Antibody replacements against UPF0235 protein IPJ05_13150

The target is UPF0235 protein IPJ05_13150, from unclassified Nitrosomonas. The binder is an antibody Fv, and its residues are numbered sequentially along each chain.

Target sequence: MNWCRLEDSGKLILSLYIQPGAKNTRFAGLHGDALKISLSAPPVEGKANKVLIRFLADCFQVAVKQVNIKRGKHSRYKIVEIEQSTINPSLFLESEPS

Starting design, heavy then light: VH: EVQLQESGPSLVKPSQTLSLTCSVTGDSITSGFWSWIRKFPGNKLEYMGYIYREEYTYYHPSLKSRISITRDTSKNQYYLQLNSVTTEDTATYYCARNAPVYWGQGTSVTVSS VL: DIVLTQSPATLSVTPGDSVSLSCRASQSVESFLHWYQQKSHESPRLLIKYAKVRMSGIPSRFSGSGSGTDFTLSINSVETEDFGMYFCQQLTDKSFTFGGGTKLEIK

Backbone model:
């Protein structure tokens, strides 16, 4: 998976593309080599980043403090670390349209 | 702590629909991934599918024509429906959270005339 | 689908023995592989996540190793409570395929 790496420590490293100002917060497939997330948040950095962190913590079943934006706090392209998850990141790609 | 409990019939006739309920306590089913997994006689495990956020679902391709996973957030329950069962669907059925970390106790279902 | 082949199908040992259980994938799963234990009349329990990361509460005698296609679950000094079924599961393709299992039984 080009958008996801797993370190030996069990830490997940995600490459994300963020689209703020969406109606609903959800995974939205791939955008290049990044996993796309539509955020239901205004395009204001602090608010969008908070919504993103809470969304990822929920999806990866970890505490908010276990989700860290490592790069791209000011960018739509972000590198995010997730510590001690057991979730398979491939669950977030749509496999079948309904 | 999250707990999952399966309920439903233990015997179903061929061609009928198998319907199982998973009751969840200790967390809300509005968040995370909620799965059904079954174990056949002979100890083979099969991942059947999942439901998460706003009823997004995934079904294993071999089951796609027959399976439905739904939820009722007001009861904190999610459901398995498997149509047109045959004796090959005889198994212990587990509900599970995530991929999976938490498993229910399992419920044995026999498909027999 | 990614096929996981576990061997041996049955492993008979005396308590105190050290053992290794094999899981081989038909194509690379990188490190996205989990190990489960299932004792008689119990639900499966996650032992090792991501090939080598031990879950909280799992005794240190359990360890996982490998990446790509070849994976090993090791049990150093088997205890009587360890007898049962062991399954691997791949997490890279959405079929989330399980291996056929290895039964660990008393010799």
């Amino acid at each position: 998976m080009n958008w996801c790496r797993l370190e030996d420590s069990g830490k997940l490293i995600l490459s994300l593309y963020i689209q703020p100002g969406a109606k609903n917060t959800r995974f939205a497939g791939l955008h290049g080599d990044a996993l796309k997330i539509s955020l239901s948040a205004p395009p204001v950095e602090g608010k969008a980043n908070k919504v993103l962190i809470r969304f990822l913590a929920d999806c990866f079943q970890v505490a908010v403090k276990q989700v860290n934006i490592k790069r791209g706090k000011h960018s739509r392209y972000k590198i995010v670390e997730i510590e001690q998850s057991t979730i398979n990141p491939s669950l977030f790609l749509e496999s079948e349209p309904s | 702590e999250v707990q999952l409990q399966e309920s439903g019939p233990s015997l179903v006739k061929p061609s009928q629909t198998l319907s199982l309920t998973c009751s969840v306590t200790g967390d809300s089913i509005t968040s995370g991934f909620w799965s059904w997994i079954r174990k056949f006689p002979g100890n083979k495990l099969e991942y059947m599918g999942y439901i998460y956020r706003e009823e997004y679902t995934y079904y294993h391709p071999s089951l796609k024509s027959r399976i439905s996973i739904t939820r009722d957030t007001s009861k904190n329950q999610y459901y398995l429906q498997l149509n047109s069962v045959t004796t090959e669907d005889t198994a212990t059925y587990y509900c599970a959270r995530n991929a999976p970390v938490y498993w229910g106790q399992g419920t044995s279902v026999t498909v027999s005339s | 689908d990614i096929v996981l082949t576990q061997s041996p199908a049955t492993l008979s040992v005396t308590p105190g023995d050290s053992v290794s259980l094999s899981c081989r994938a038909s194509q690379s799963v990188e490190s996205f592989l989990h190990w489960y234990q299932q004792k008689s009349h119990e639900s499966p329990r996650l032992l090792i996540k991501y090939a080598k990361v031990r879950m909280s509460g799992i005794p240190s005698r359990f360890s996982g190793s490998g990446s790509g296609t070849d994976f090993t679950l090791s049990i150093n000094s088997v205890e009587t409570e360890d007898f049962g079924m062991y399954f691997c599961q791949q997490l890279t393709d959405k079929s989330f395929t399980f291996g056929g299992g290895t039964k660990l039984e008393i010799k």

The starting design straddles the target's stretch from Q84 to L93. The heavy chain takes one side: R53 forms a salt bridge with target D58, and F33 rests on target L91 and F92. The light chain takes the other: F32 and Y50 cover target L6, K52 pairs with target D8, and L91 holds target N88. Poses and binding effects alike are computed estimates, which only experiments could confirm. Each candidate below is compared with the incumbent, the best design so far.

Candidate 1. The replacements are heavy Y50→N and R53→Y, both in CDR-H2, and light F96→V in CDR-L3. Heavy Y50 hydrogen-bonds to the backbone of target L91 and rests on that residue; R53 lies against target F55 and pairs with D58; light F96 touches target N88 and L91. Curator note — with all three in place, the binder is predicted to bind the target much worse, and the incumbent stays. The model gives no trustworthy pose, so new contacts cannot be read. A likely contributor is the lost positive charge at heavy 53, since tyrosine cannot form a salt bridge with target D58.

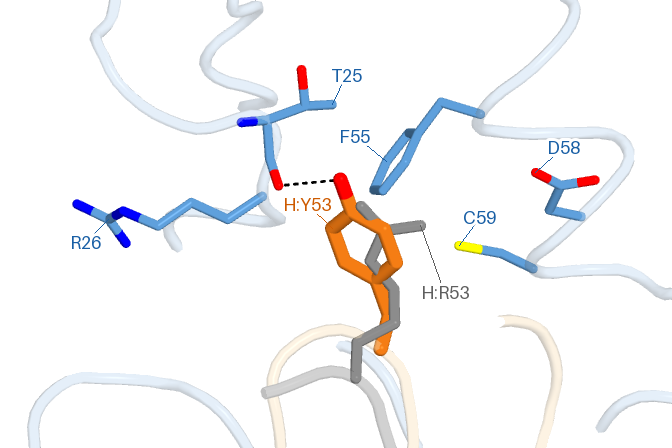
Heavy R53→Y, with the old side chain in gray, the new one in orange and target residues, including F55 and D58, in blue. Each close-up shows one of several predicted models, with close polar atoms joined by dashes; the text goes by what most predictions agree on, which may be fewer bonds.

Candidate 2. Heavy G32→S is a single replacement in CDR-H1, where the glycine makes only slight contact with target D58 and Q61. Note: G32→S is expected to weaken the complex with the target, so the incumbent stays. The new pose is too uncertain to interpret. Serine is larger than glycine, and crowding is a possible cause, but no contact confirms it.

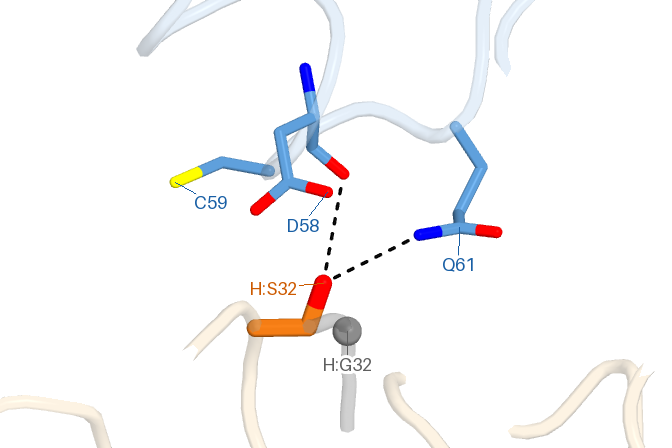
Heavy G32→S near target D58, C59 and Q61.

Candidate 3. Heavy Y50→F and Y56→K, in CDR-H2, join light Y50→R in CDR-L2. Heavy Y50 holds target L91 as before, while heavy Y56 has no lasting contact. Light Y50 is busier: it covers target L6, L12, S85 and T86, and its side chain hydrogen-bonds to the backbone of S85 and I87. The complex between the target and this variant is predicted to bind less tightly than the incumbent, which stays. Again the pose is unreliable. The arginine probably fits poorly, as it brings a charge to a spot lined by target leucines.

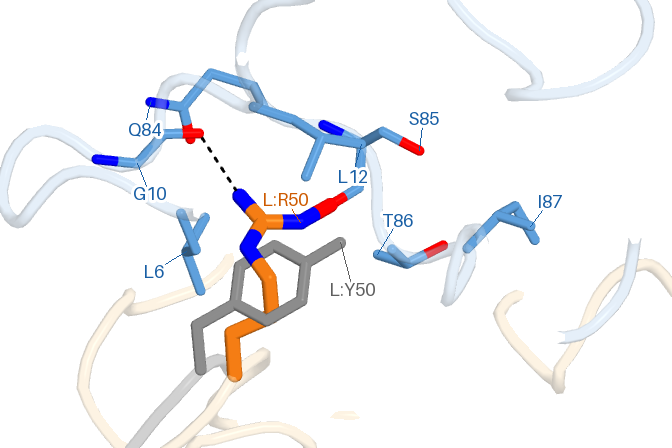
Light Y50→R near target L6, L12, S85, T86 and I87.

Candidate 4. Three light-chain replacements come together: E30→V in CDR-L1, and L91→E and K94→H in CDR-L3. E30 grazes target M1. L91 makes backbone hydrogen bonds to target N88 and S90 and touches N88; K94 lies against target L91 and hydrogen-bonds to the backbone of L93. According to the structural model, the trio greatly decreases binding to the target, and the incumbent stays. No dependable pose shows the new contacts. Putting a charged glutamate in place of an oily leucine is one plausible cause.

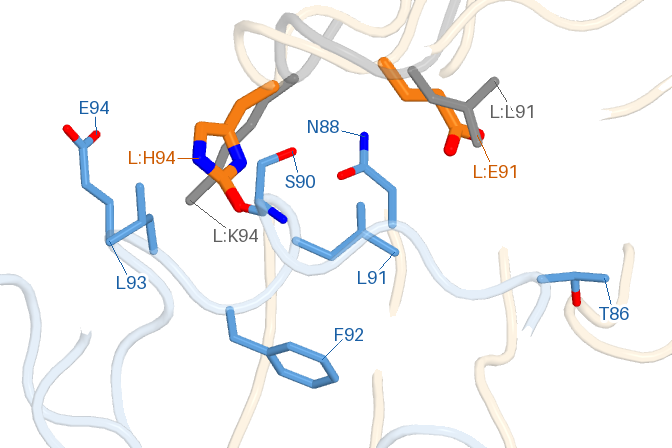
Light L91→E and K94→H near target N88, S90, L91 and L93.

Candidate 5. Heavy Y50→F and Y56→F are paired with light Y50→L. The incumbent's contacts at these positions are those given for candidate 3. For this variant, the interface with the target is predicted to bind worse, and the incumbent stays. This time the pose is readable. Heavy F50 loses its hold on target L91, heavy F56 meets target E96 and P97, and light L50 keeps only T86. Heavy N98 and V101 also let go of target I87 and T86. Neither phenylalanine nor leucine has tyrosine's hydroxyl, which probably explains the hydrogen bonds lost at both positions 50.

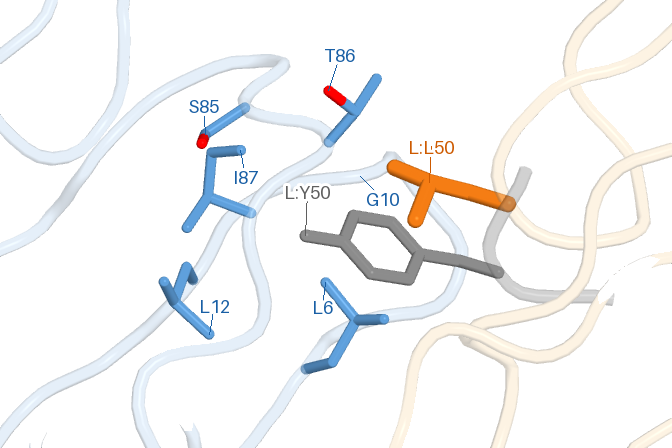
Light Y50→L near target L6, L12, S85, T86 and I87.

Candidate 6. Heavy E55→G stands alone, in CDR-H2, where the glutamate has no lasting target contact. If E55→G is introduced, binding to the target is predicted to stay about the same; the incumbent is kept. The glycine's backbone now hydrogen-bonds with target S98 and heavy Y56 reaches S95, while light F32 leaves target P89. These gains and losses may roughly cancel, though the contacts cannot settle it.

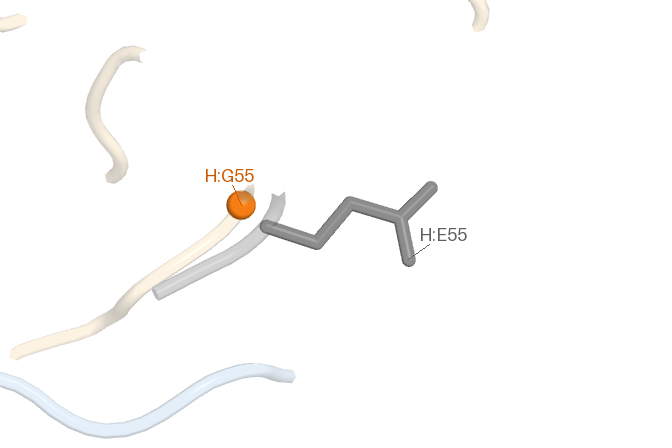
Heavy E55→G, with no target residue close enough to be drawn.

Candidate 7. Heavy S31→H, in CDR-H1, comes with light Y50→H and L91→Y. Heavy S31 hydrogen-bonds to target D58; light Y50 and L91 have the roles already described. Curator note — with these replacements in place, the binder is predicted to bind the target worse, and the incumbent stays. Heavy H31 keeps its bond to D58 and rests on it. Light H50 touches target L6 and G10 but hydrogen-bonds only to the backbone of S85, and light Y91 keeps its backbone bond to N88 but not the one to S90. Histidine is smaller than tyrosine, which may explain the reduced cover at light 50.

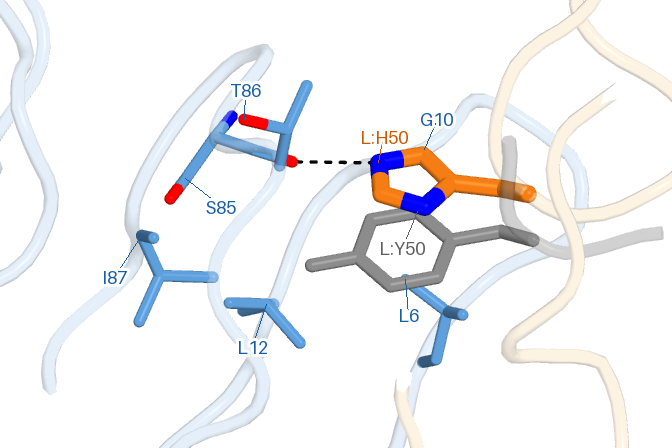
Light Y50→H near target L6, G10, S85, T86 and I87.

Candidate 8. Heavy Y58→T, in CDR-H2, and A99→T, in CDR-H3, join light F32→I in CDR-L1. Heavy Y58 has no lasting contact and A99 only grazes target T86 and N88, whereas light F32 rests on target M1, L6 and P89. Note: this combination is expected to weaken the complex with the target greatly, so the incumbent stays. The pose cannot be trusted. Losing the aromatic ring at light 32 is a likely contributor.

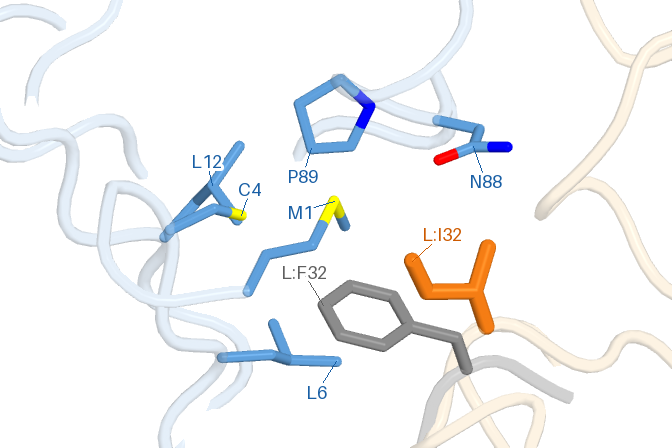
Light F32→I near target M1, L6 and P89.

Candidate 9. Heavy R97→Y and A99→R, in CDR-H3, accompany light H34→L in CDR-L1. Heavy R97 hydrogen-bonds to target Q61, A99 makes slight contact, and light H34 hydrogen-bonds to the backbone of target T86. The complex between the target and this variant is predicted to bind far less tightly than the incumbent, which stays. No reliable pose emerges. Leucine's side chain cannot hydrogen-bond, so the link from light 34 to T86 is probably lost.

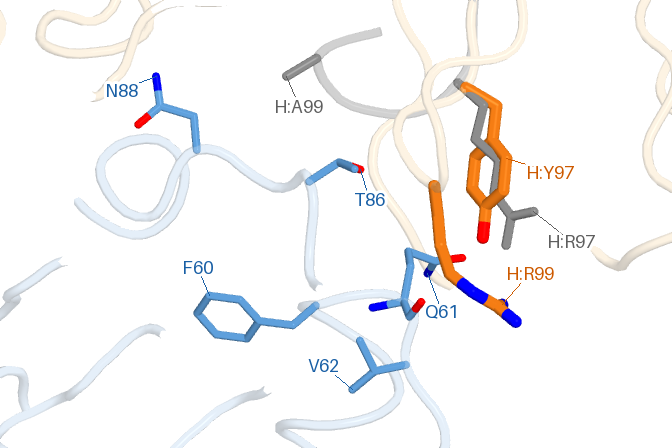
Heavy R97→Y and A99→R, with the variant laid onto the earlier design's pose, near target Q61, T86 and N88.

Candidate 10. Heavy N98→G and V101→A, in CDR-H3, join light L91→I. Heavy N98 touches target Q61 and I87, heavy V101 touches T86, and light L91 holds N88 and S90. According to the structural model, the trio greatly increases binding to the target, and this variant becomes the incumbent. Heavy G98 and A101 now contribute little directly, while light I91 keeps its grip on N88. Elsewhere, the backbone of heavy F33 hydrogen-bonds to target Q61, light F32 reaches N88 and light H34 rests on T86, but heavy F33 and Y50 leave L91. Smaller heavy side chains may let the loop settle better, yet the contacts do not account for so large a gain, nor show which replacement matters most.

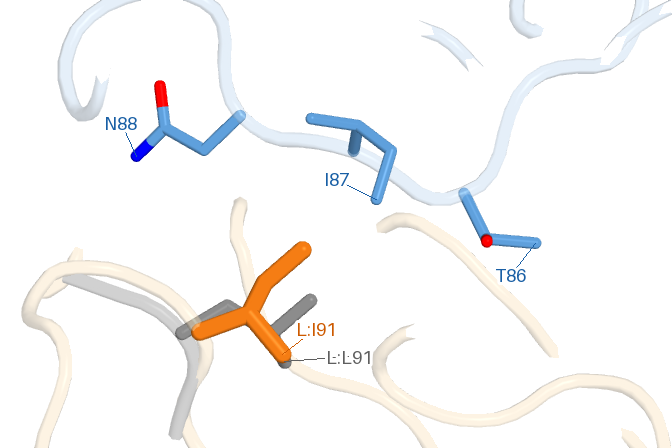
Light L91→I, with the old binder laid onto the new pose, near target T86, I87 and N88.

Candidate 11. Heavy T30→N and F33→S, in CDR-H1, come with heavy R97→H. T30 grazes target D58, F33 rests on Q61 and F92 besides its backbone bond to Q61, and R97 lies against Q61. For this variant, the interface with the target is predicted to bind much worse, and the incumbent stays. The whole pose shifts. Heavy S33 now touches target L91 and H97 hydrogen-bonds to Q61, but light H34 loses T86 and light F32 loses N88. Serine is too small to replace phenylalanine's oily bulk, a probable part of the loss.

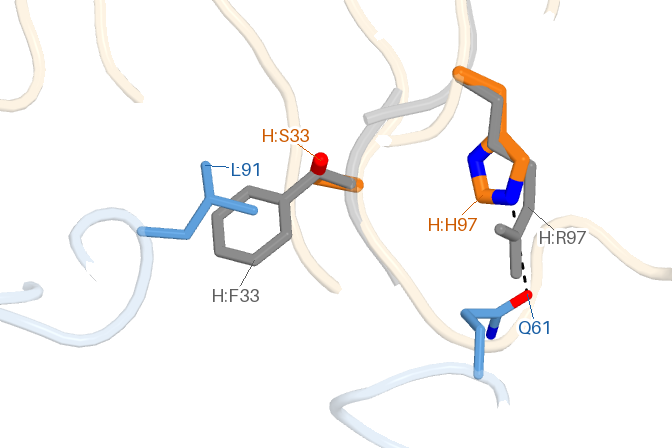
Heavy F33→S and R97→H, with the old binder laid onto the new pose, near target Q61 and L91.

Candidate 12. Heavy S31→L and F33→S are combined with light Y50→H. Heavy S31 hydrogen-bonds to target D58, F33 is placed as in candidate 11, and light Y50 spans target L6, G10, S85 and T86, with side-chain hydrogen bonds to the backbone from S85 to I87. If these replacements are introduced, binding to the target is predicted to weaken greatly, so the incumbent stays. The pose is unreliable. Leucine cannot supply the hydrogen bond that serine gives D58, one likely cause among several.

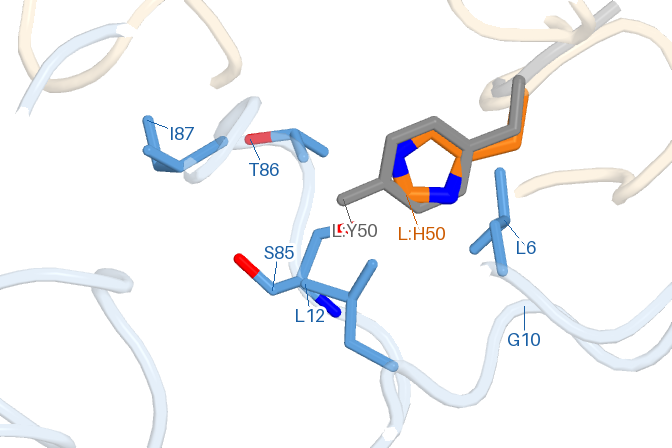
Light Y50→H near target L6, G10, S85, T86 and I87.

Candidate 13. Heavy Y52→F, in CDR-H2, joins light T92→N and D93→T in CDR-L3. All three old residues make only slight contacts: Y52 with target C59 and F92, T92 with N88, S90 and L91, and D93 with L91 and E94. Curator note — with this trio in place, the binder is predicted to bind the target about the same, and the incumbent is kept. Heavy F52 settles on C59, and light N92 gains a hydrogen bond to N88. Phenylalanine keeps tyrosine's aromatic ring, which may be why heavy 52 tolerates the change.

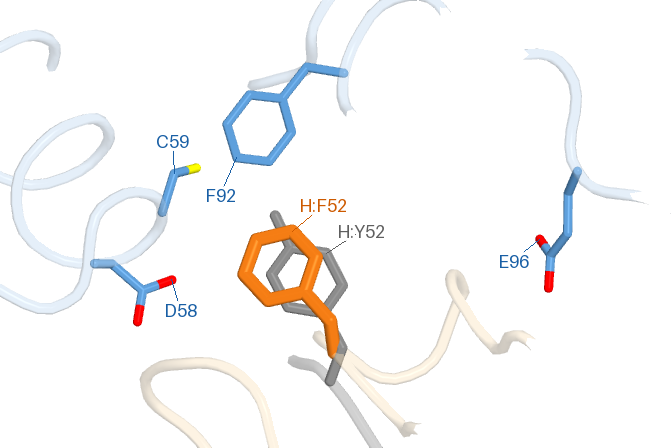
Heavy Y52→F near target D58, C59 and F92.

Candidate 14. Heavy T30→D and S31→H accompany light I91→V. Heavy T30 grazes target D58, S31 hydrogen-bonds to it, and light I91 holds N88. Note: the combination is expected to weaken the complex with the target greatly, so the incumbent stays. Heavy H31 rests on D58 without the hydrogen bond, and D30 has no lasting contact. Light V91 keeps N88 and adds a backbone bond to S90, but light H34 moves off T86. A negative charge at heavy 30, near the like-charged D58, is a plausible cause.

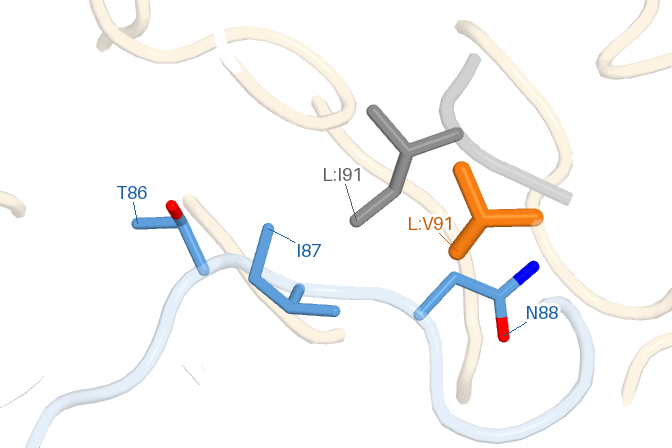
Light I91→V near target T86, I87 and N88.

Candidate 15. Heavy A99→V is a single replacement in CDR-H3, where the alanine lightly touches target Q61 and I87. The complex between the target and the A99→V variant is predicted to bind more tightly than the incumbent, whose place it takes. V99 itself still only brushes I87. Around it, the backbones of heavy S31 and G32 gain hydrogen bonds to target Q61 and D58, and heavy F33 reaches I87. Valine's extra oily bulk may suit the neighborhood of I87, though most gains appear elsewhere.

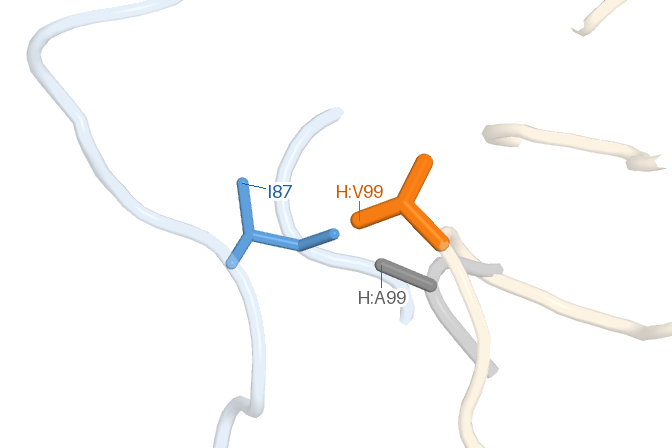
Heavy A99→V near target I87.

Candidate 16. Heavy Y52→F returns, now with light F32→W and S95→P. Heavy Y52 rests on target C59 and F92, light F32 covers M1, L6, N88 and P89, and light S95, in CDR-L3, has no lasting contact. According to the structural model, the trio increases binding to the target, and this variant becomes the incumbent. Heavy F52 keeps both contacts and light P95 makes none. Light W32 gives up M1 but takes in C4 and L12, alongside L6, N88 and P89. Tryptophan's larger aromatic surface probably helps among these oily residues, though the replacements were not tested apart.

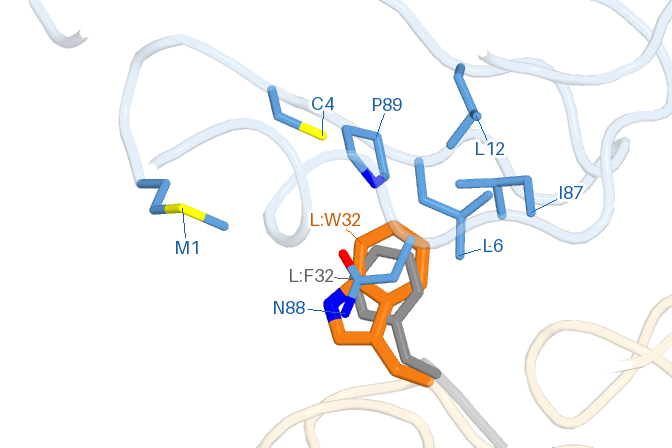
Light F32→W near target C4, L6, L12, N88 and P89.

Candidate 17. Light T92→S is tried alone; the threonine makes slight contact with target N88 and S90. For the T92→S variant, the interface with the target is predicted to bind no differently, and the incumbent is kept. Serine grazes the same two residues. Both side chains are small and carry a hydroxyl, which fits the flat result.

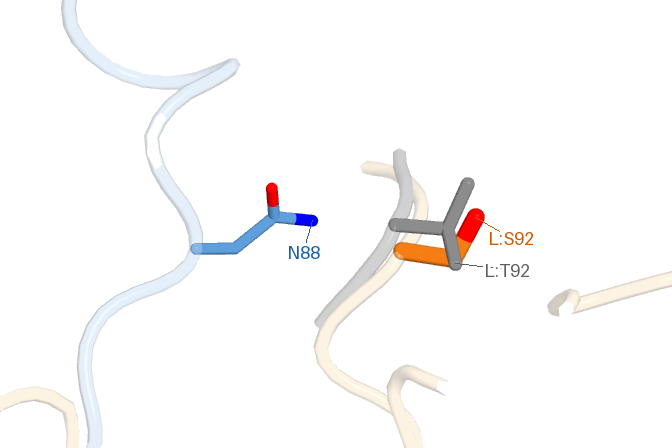
Light T92→S near target N88.

Candidate 18. Heavy S31→A comes with light Y50→R and I91→E. The side chain of heavy S31 hydrogen-bonds to the backbone of target D58, light Y50 spans L6, G10, L12 and S85 to I87, and light I91 holds N88. If these replacements are introduced, binding to the target is predicted to weaken greatly, so the incumbent stays. Light R50 keeps L6 and gains a hydrogen bond to Q84 but loses most of the tyrosine's contacts; light E91 drops its backbone bond to N88. Charges replacing uncharged side chains at light 50 and 91 are a likely cause.

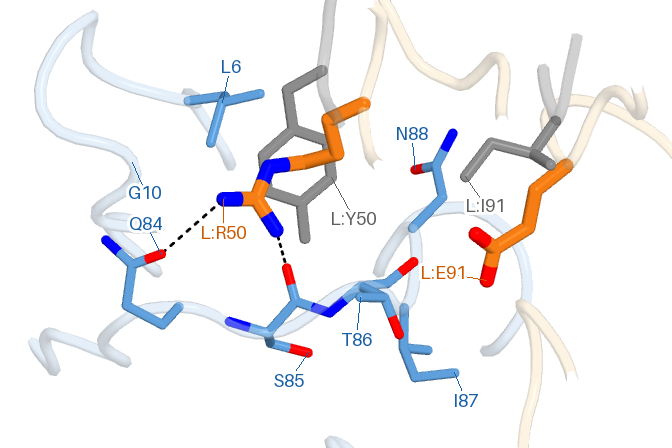
Light Y50→R and I91→E near target L6, Q84, S85, T86 and N88.

The best design overall is the variant from candidate 16, predicted to bind much better than the starting design.

Final design, heavy then light: VH: EVQLQESGPSLVKPSQTLSLTCSVTGDSITSGFWSWIRKFPGNKLEYMGYIFREEYTYYHPSLKSRISITRDTSKNQYYLQLNSVTTEDTATYYCARGVPAYWGQGTSVTVSS VL: DIVLTQSPATLSVTPGDSVSLSCRASQSVESWLHWYQQKSHESPRLLIKYAKVRMSGIPSRFSGSGSGTDFTLSINSVETEDFGMYFCQQITDKPFTFGGGTKLEIK

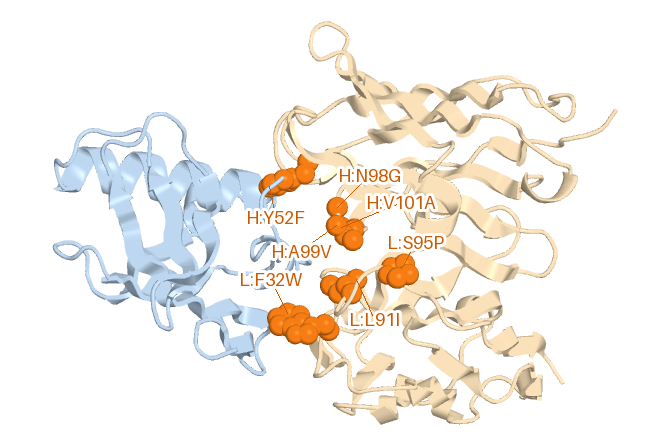
The whole final complex, with the target in pale blue, the binder in pale orange and the side chains that differ from the start as orange spheres.

What does this target want from a binder? On the light chain, the predictions favor a large aromatic at 32 for the oily patch around target L6, and tyrosine at 50, which combines broad contact with hydrogen bonds. Arginine, leucine and histidine at 50 all appear in weaker variants, though always with other replacements. Position 91 favors an uncharged, oily side chain, ideally isoleucine; both variants with glutamate there fall far behind.

On the heavy chain, the predictions favor a positive charge at 53 for target D58, a small hydroxyl side chain at 31, and an aromatic at 33 near F92. Glycine at 32 is worth keeping, since serine alone is predicted to weaken binding. In CDR-H3, valine at 99 helps on its own, while glycine at 98 and alanine at 101 are supported only as part of a group. Heavy 55 and light 92 look tolerant of small replacements. Above all, the predictions advise against placing charges at light 50 or 91, or trimming the aromatics at heavy 33 and light 32.